# Designing a minibinder against a cytochrome c5 family protein

A cysteine from the CXXCH motif, the usual heme attachment signature of c-type cytochromes, sits in the middle of this site. The target was a cytochrome c5 family protein from Oceanospirillaceae, and the binder was a 72-residue minibinder. All structures and binding effects described here came from computation rather than measurement.

Target sequence: MKKIIKLAMTVLIFAAPFGVQADGQAIYDKHCKGCHVAGVGNAPKPGDAASWEARIAKGEDAMLAVVVAGKGAMPPKGTCATCDETTLRAAINVLISQ

Starting binder: QPLGHFSVEEVENIIHALVRMFRSQGMTDERELERAVVREARRALRKNGAHLSARQLRRIFRRVRRRLRAAA

The predicted pose of the binder on its target:
Amino acid sequence: MKKIIKLAMTVLIFAAPFGVQADGQAIYDKHCKGCHVAGVGNAPKPGDAASWEARIAKGEDAMLAVVVAGKGAMPPKGTCATCDETTLRAAINVLISQ
Amino acid sequence: QPLGHFSVEEVENIIHALVRMFRSQGMTDERELERAVVREARRALRKNGAHLSARQLRRIFRRVRRRLRAAA
């Protein structure tokens, strides 16, 4: 009974890795937010659920493929030449959750 | 304030996207490109609470174009 208390205290304090989410937000702010907020080239606006519904229904992999390739006014990777696909996926998830 | 809720970097990204759009539509003349990008950037930004002048946007356009040419 008293041996269980030792394990519970160790686990809860240590789990705060913020790197992936922080990277996604920083990339969204720097590379995505301006054009999407302004609706440049018919970019779907953050928080416009009707604009995002069909895109979200196709899935994250389809949205990632569009971002990697670029589309119309949106440059490849939203100009983030050093972003890998994991980082771009994190930024997409920030964009669509507005 | 003229930028509204936009940073200078965000306005630069908007201008870059518009350059890409007009180039993909066949616009090759640099003066025509500048006028079209500045007009469209001003329209889009004004709809979203930013009131940069055409002169301010031309200055930013020329900075973006210089960076794009240097990266080529």

On the target, that cysteine, C35, lay in a helical stretch running from D29 to A38, with V40 and the G72 to P76 loop nearby. The binder laid its helix 1 across this surface. Each trial made one or two substitutions in the running best, which at first was the starting binder.

## The contact face of helix 1

Trial 1 combined R to K at position 20 with A to W at position 44. R20 had hydrogen-bonded to the backbone of target G72 and M74 and lain against A73, M74 and P75, while A44, on helix 2, only grazed target A38. The pair was predicted to worsen binding greatly and was dropped. No reliable pose emerged, so a shorter reach at 20 could not be separated from added bulk at 44.

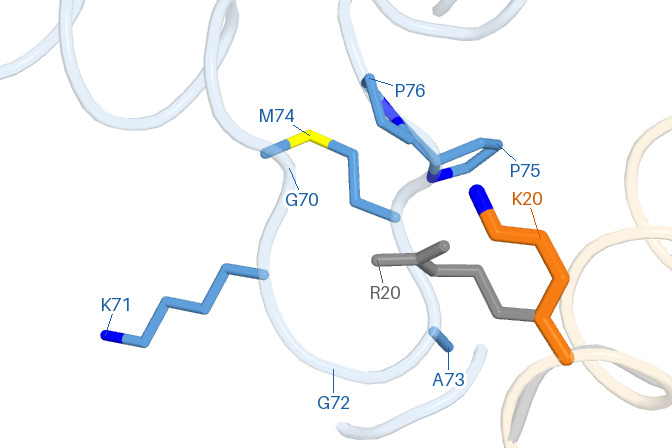
R to K at position 20, laid onto the earlier pose near target G72 to P76, with the old side chain gray, the new one orange and target residues blue. Dashes in these pictures mark polar contacts in a single prediction; the text goes by what most predictions agree on, which may be fewer bonds.

Trial 2 assessed N to Y at position 13, where the asparagine had hydrogen-bonded to the backbone of target K30. In the prediction, the binder fell far short of the running best. It could not be placed confidently, perhaps because an aromatic ring could not stand in for a small amide so close to the target's main chain.

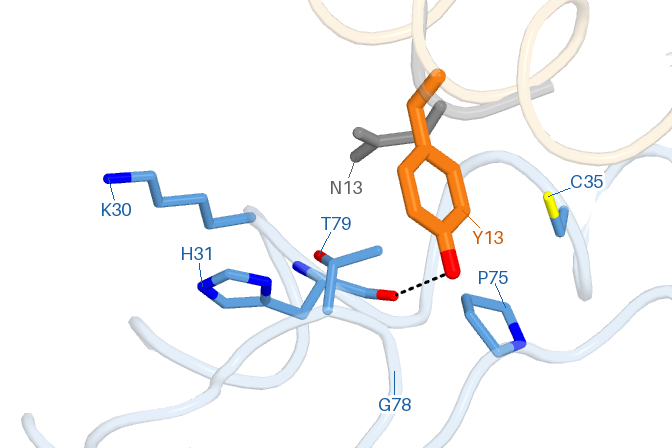
N to Y at position 13, with target K30, H31 and C35.

Trial 3 changed A to L at position 17, whose methyl group had rested on target A73. The result was a large predicted loss of affinity. The pose became uncertain, suggesting that there was little room here and that leucine held the helix off the surface.

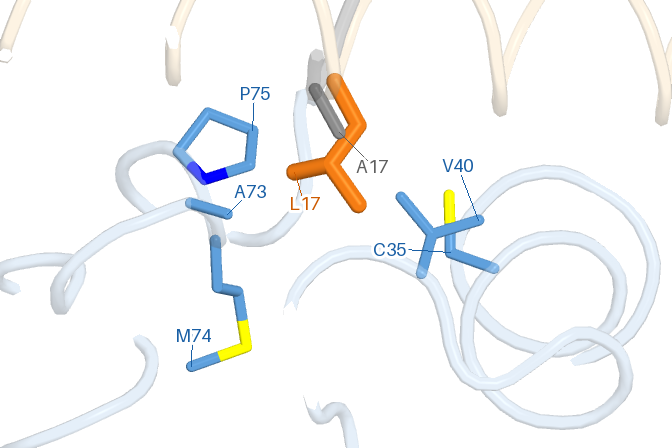
A to L at position 17, with target C35, V40 and A73.

Trial 4 paired E to R at position 10 with I to R at position 14. E10 had touched target G34, and I14 had nestled among G34, C35, A38 and V40. The modelled complex appeared far less stable than the running best, and the starting binder was retained. There was no dependable pose to inspect. Burying a charge at 14 was a plausible cause, though R10 might also have been repelled by target K33.

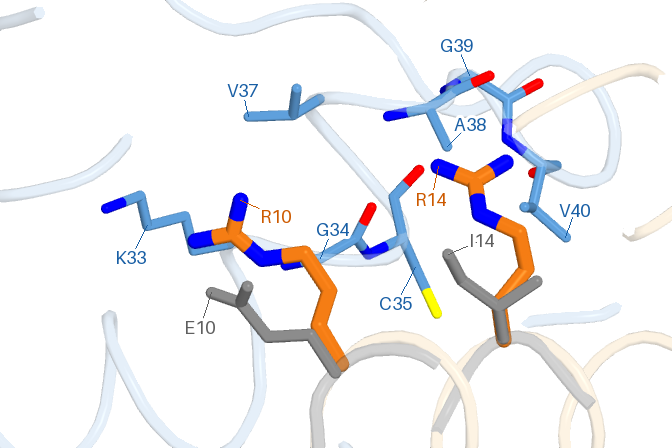
E to R at position 10 and I to R at position 14, laid onto the earlier pose near target K33, G34, C35 and V40.

## The lysines and the loop around the site

Trial 5 made N to E at position 48, a helix 2 residue that had only brushed target V37, A38 and K45. The short version was better predicted binding, and this variant became the running best. E48 leaned on V37 and formed a salt bridge with K45, so the gain probably came from giving that lysine an oppositely charged partner.

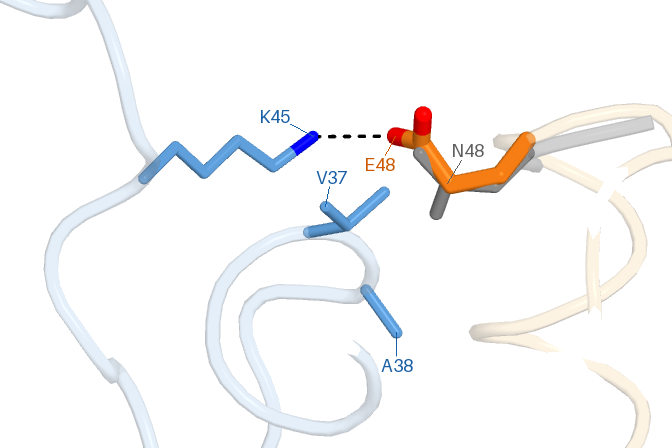
N to E at position 48, with target V37, A38 and K45.

Trial 6 considered E to Q at position 48, the glutamate that now touched target V37 and paired with K45. Binding was predicted to worsen sharply, so E48 stayed. Q48 hydrogen-bonded to the V37 backbone and touched V37 and A38, but the salt bridge was gone. Elsewhere, binder H16 gained target P75 and binder M21 lost target A73. Since the two side chains are nearly the same shape, the charge was probably what mattered.

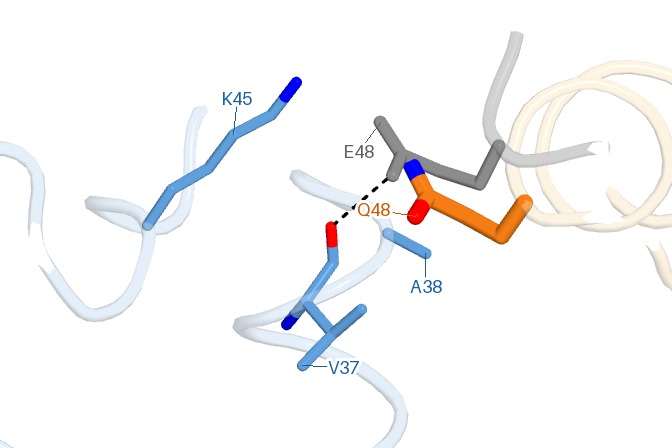
E to Q at position 48, with target V37, A38 and K45.

Trial 7 assessed R to I at position 20. In the model of the running best, the arginine lay against target A73 and P75. The new binder was predicted to underperform and was set aside. I20 kept only the P75 contact, which suggested that a short, branched side chain could not stretch along the loop.

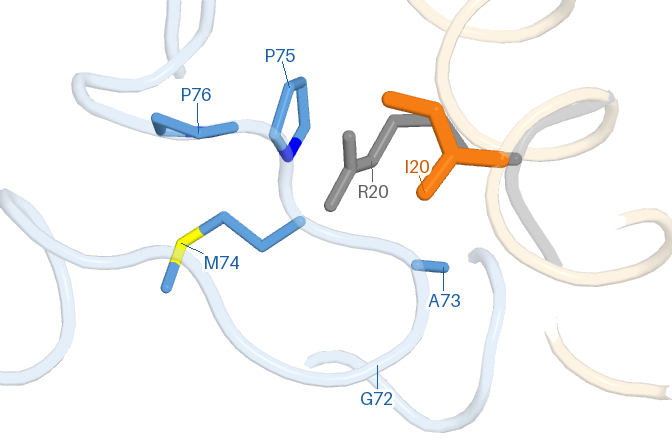
R to I at position 20, with target A73, M74 and P75.

Trial 8 changed E to D at position 10, where the glutamate had rested on target G34. This gave a large predicted gain in affinity, and D10 joined E48 in the running best. The aspartate kept the G34 contact and added a salt bridge to target K33. With the charge unchanged, the shorter side chain apparently held its carboxylate in a better place to meet the lysine.

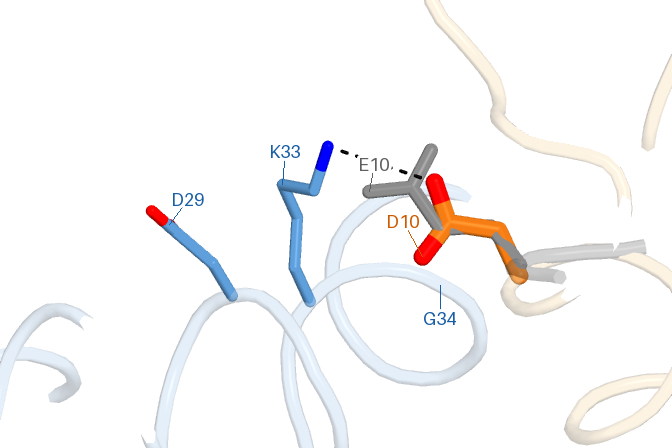
E to D at position 10, with target D29, K33 and G34.

## The nonpolar patch around target C35

Trial 9 combined I to L at position 14 with E to L at position 48. I14 had contacted target G34, C35, A38 and V40, while E48 had touched V37 and paired with K45. Carrying both, the complex appeared far less stable in the model than the running best. No convincing pose was found. Removing the charge at 48 might have been enough, given trial 6, so the tolerance for leucine at 14 remained unknown.

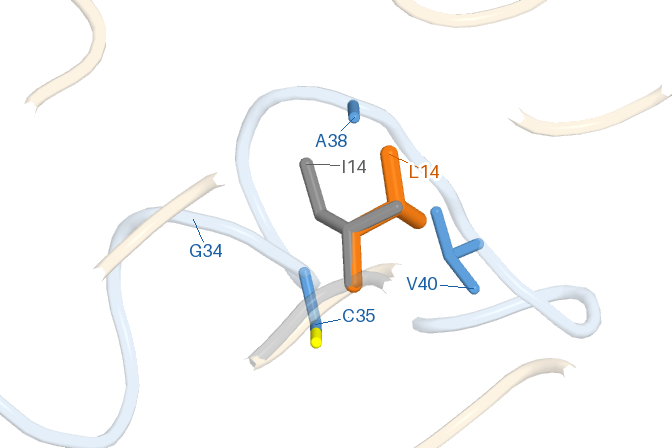
I to L at position 14, laid onto the earlier pose near target G34, C35, A38 and V40.

Trial 10 made A to I at position 17, which had sat on target A73, and E to D at position 48, the partner of target V37 and K45. In short, binding was expected to be much worse. D48 preserved both interactions. I17 spread onto target C35, V40 and P75 as well as A73, while binder R20 lost its contacts with A73 and M74. Crowding at 17 seemed the likelier cause, although it was not isolated.

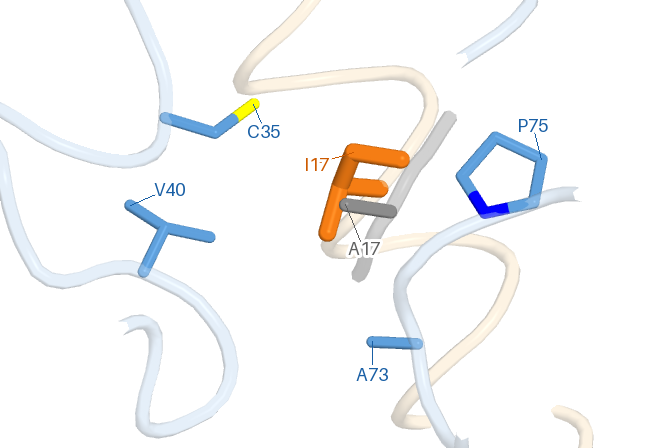
A to I at position 17, with target C35, V40, A73 and P75.

Trial 11 considered F to L at position 6, in the loop before helix 1, where the ring had covered target G34, V37 and A38. Predicted binding worsened greatly. L6 made no lasting contact with the target. Binder D10 gained a hydrogen bond to the G34 backbone and binder E48 reached A38, but neither compensated. This shallow surface of small residues probably needed the reach and flat face of the ring.

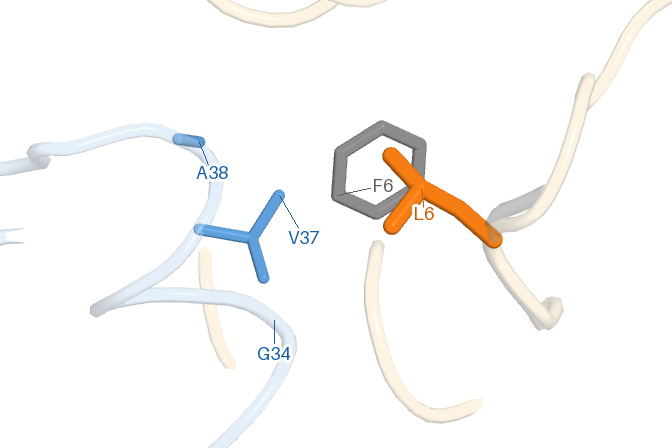
F to L at position 6, with target G34, V37 and A38.

Trial 12 assessed E to Q at position 9 together with A to M at position 17. E9 had formed a salt bridge with target K30, and A17 had touched target A73. The binder was computed to fall well below the running best. Q9 still touched K30, without the bridge. M17 contacted target C35, V40, A73 and M74, while binder L18 lost V40 and binder R20 traded its M74 contact for a hydrogen bond to the A73 backbone. Bulk at 17 may again have displaced its neighbours, though the pair could not be untangled.

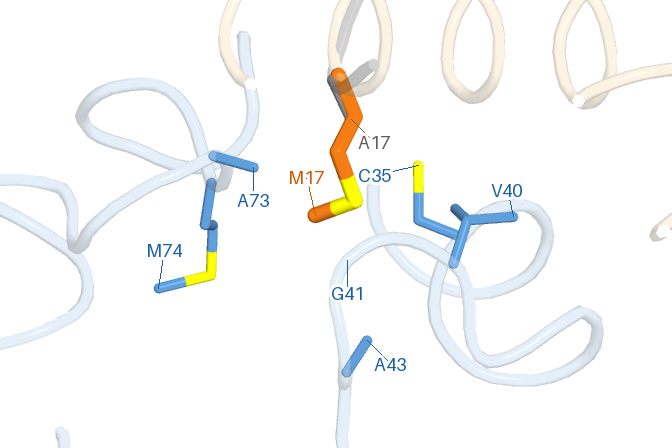
A to M at position 17, with target C35, V40, A73 and M74.

## Helix 1 from target K30 to G72

Trial 13 changed E to W at position 9, the glutamate paired with target K30. Predicted affinity was about level, and the running best was unchanged. W9 lay against K30, and binder D10 gained a hydrogen bond to the target G34 backbone. The salt bridge at 9 seemed dispensable, either because it contributed little or because these contacts offset its loss.

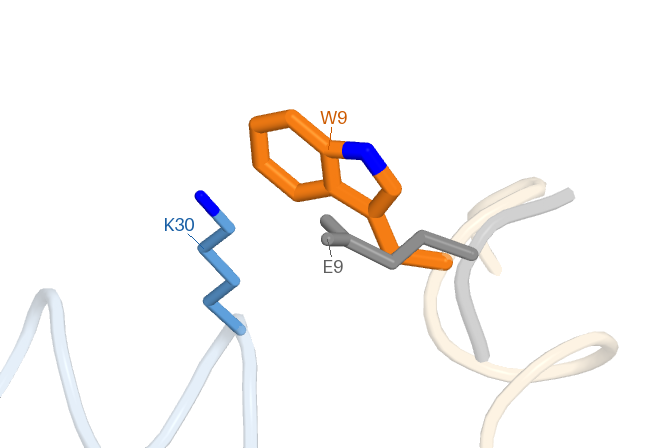
E to W at position 9, with target K30.

Trial 14 paired A to G at position 17, which had rested on target A73, with A to D at position 44, which had skimmed target A38 and V40. The modelled complex appeared about as stable as the running best, and neither substitution was kept. G17 made only faint contact with V40 and A73, and D44 remained as marginal as the alanine. Unless the effects cancelled, smallness mattered more at 17 than any contact did.

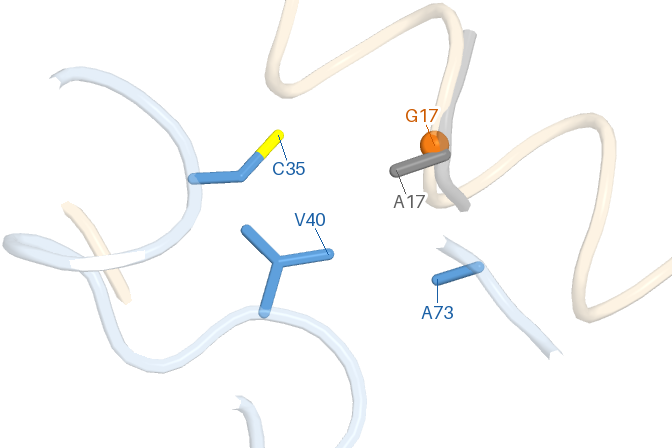
A to G at position 17, with target C35, V40 and A73.

Trial 15 combined A to L at position 17 with R to Y at position 20. A17 had touched target A73, while R20 had lain along A73, M74 and P75 and hydrogen-bonded to the G72 and M74 backbone. The short version was that binding was predicted to be far weaker. L17 met target C35, V40, A73 and P75, and Y20 met A73, P75 and P76 without the hydrogen bonds. Leucine alone had been costly in trial 3, so the tyrosine's share was unclear.

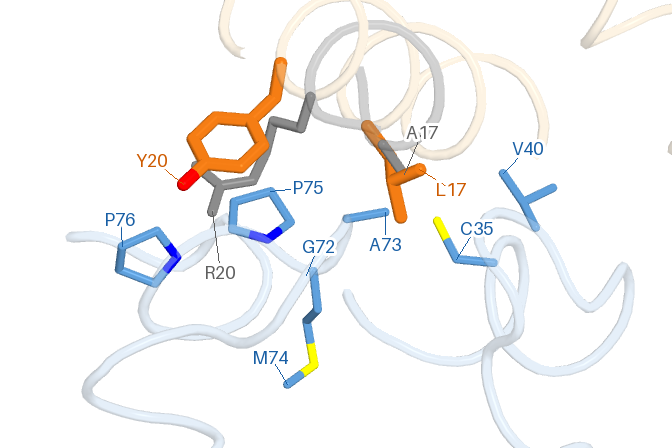
R to Y at position 20 and A to L at position 17, with target C35, V40 and G72 to P76.

Trial 16 considered N to L at position 13 with M to F at position 21. N13 had hydrogen-bonded to the target K30 backbone, and M21 had lightly touched target G41 and A73. Together they were expected to worsen binding severely. L13 contacted target H31 and C35, and F21 settled on G41 and A73, but the hydrogen bond vanished and binder E9 lost hold of K30. Together with trial 2, this hinted that N13 helped position the helix, although F21 could have contributed to the loss.

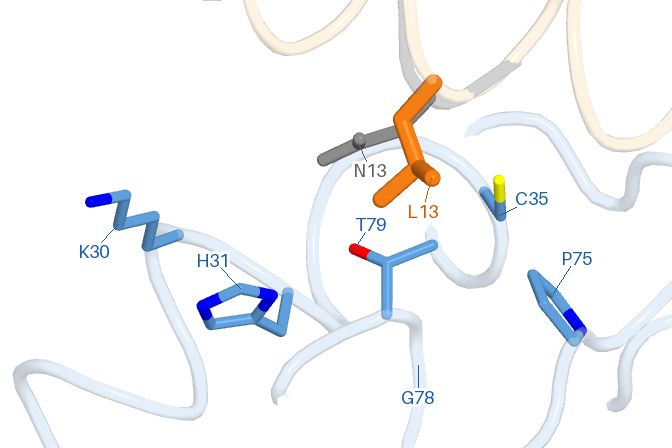
N to L at position 13, with target K30, H31 and C35.

Trial 17 assessed I to R at position 14, amid target G34, C35, A38 and V40, along with A to P at position 44, on the fringe of A38 and V40. The binder was predicted to underperform the running best by a wide margin. Its placement was unresolved. Either substitution could have been responsible, since arginine brings charge to a nonpolar patch and proline tends to disrupt a helix.

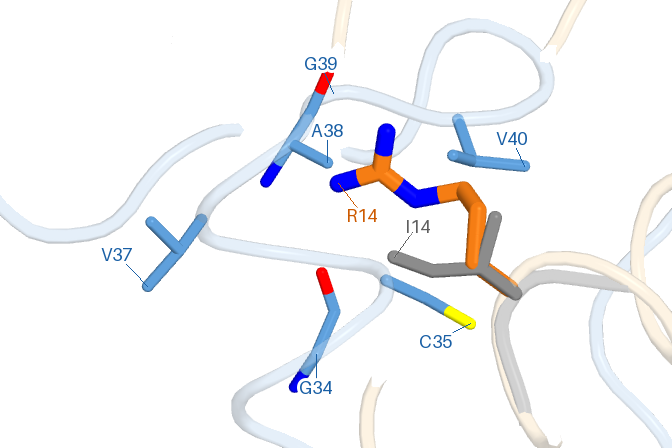
I to R at position 14, laid onto the earlier pose near target G34, C35, A38 and V40.

Trial 18 made E to Q at position 9 and S to Q at position 24. E9 had paired with target K30, whereas S24 had no stable contact with the target. The variant showed a predicted gain in affinity and became the running best. Q9 only brushed K30, Q24 reached target G72 and hydrogen-bonded to its backbone, and binder D10 gained a hydrogen bond to the target G34 backbone. The longer reach at 24 was a plausible explanation, but neither substitution was tested alone.

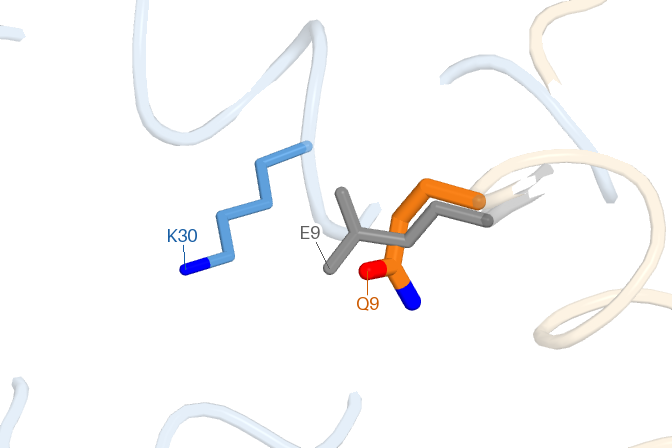
E to Q at position 9, with target K30.

Trial 19 combined A to Q at position 17 with R to K at position 20. A17 had rested on target A73, while R20 had hydrogen-bonded to the G72 and A73 backbone and lain along A73, M74 and P75. Carrying these, the modelled complex appeared much less stable than the running best. K20 kept that packing and bonded to the G72 and M74 backbone, while Q17 pressed against target C35, V40 and A73. Binder M21 gained A73, but D10 lost its G34 hydrogen bond and Q24 its packing on G72. As lysine reproduced much of arginine's role, size at 17 was the stronger suspect.

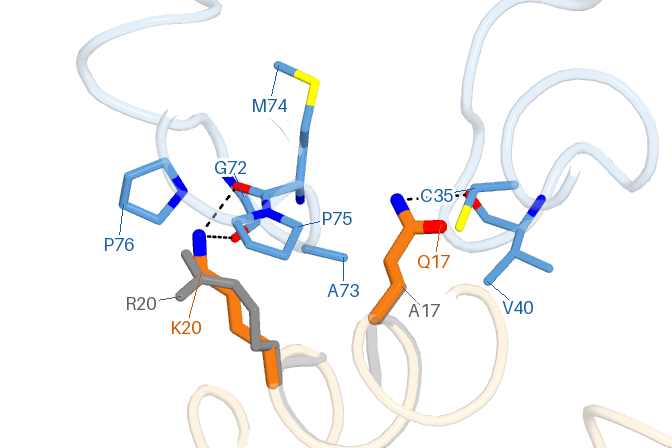
R to K at position 20 and A to Q at position 17, with target C35, V40 and G72 to P76.

## The whole interface

The best design overall came from trial 18 and carried Q9, D10, Q24 and E48. It was predicted to bind far better than the starting binder, with a confidently modelled interface.

Final binder: QPLGHFSVQDVENIIHALVRMFRQQGMTDERELERAVVREARRALRKEGAHLSARQLRRIFRRVRRRLRAAA

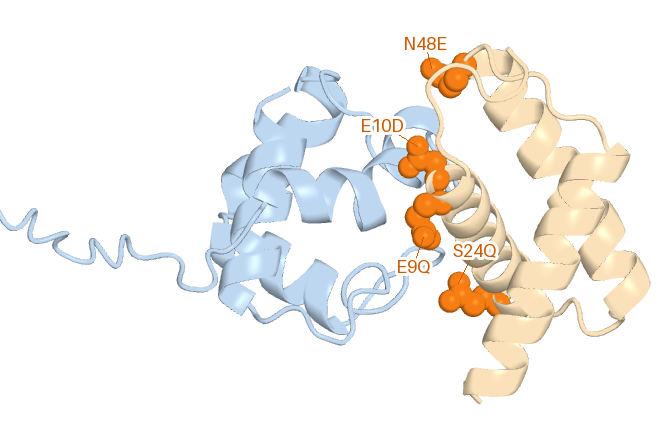
The final complex, with the target pale blue, the binder pale orange and the side chains that differ from the start as orange spheres.

The predictions favored a nonpolar centre, with binder F6 over target G34, V37 and A38, and binder I14 against target C35 and V40, although I14 was never replaced alone. Around it, they favored acids that could reach the target's lysines: aspartate at 10 for K33 and glutamate at 48 for K45. Position 9, opposite target K30, did not need a charge.

The models also favored polar side chains that met the target's backbone, with binder N13 at K30, R20 along the G72 to P75 loop and, less certainly, Q24 at G72. Position 17 was best kept small, as every variant with something larger than alanine there was predicted to bind far worse, even when it added contacts. The predictions likewise argued against leucine at 6, tyrosine at 13, isoleucine at 20 and neutralizing the glutamate at 48.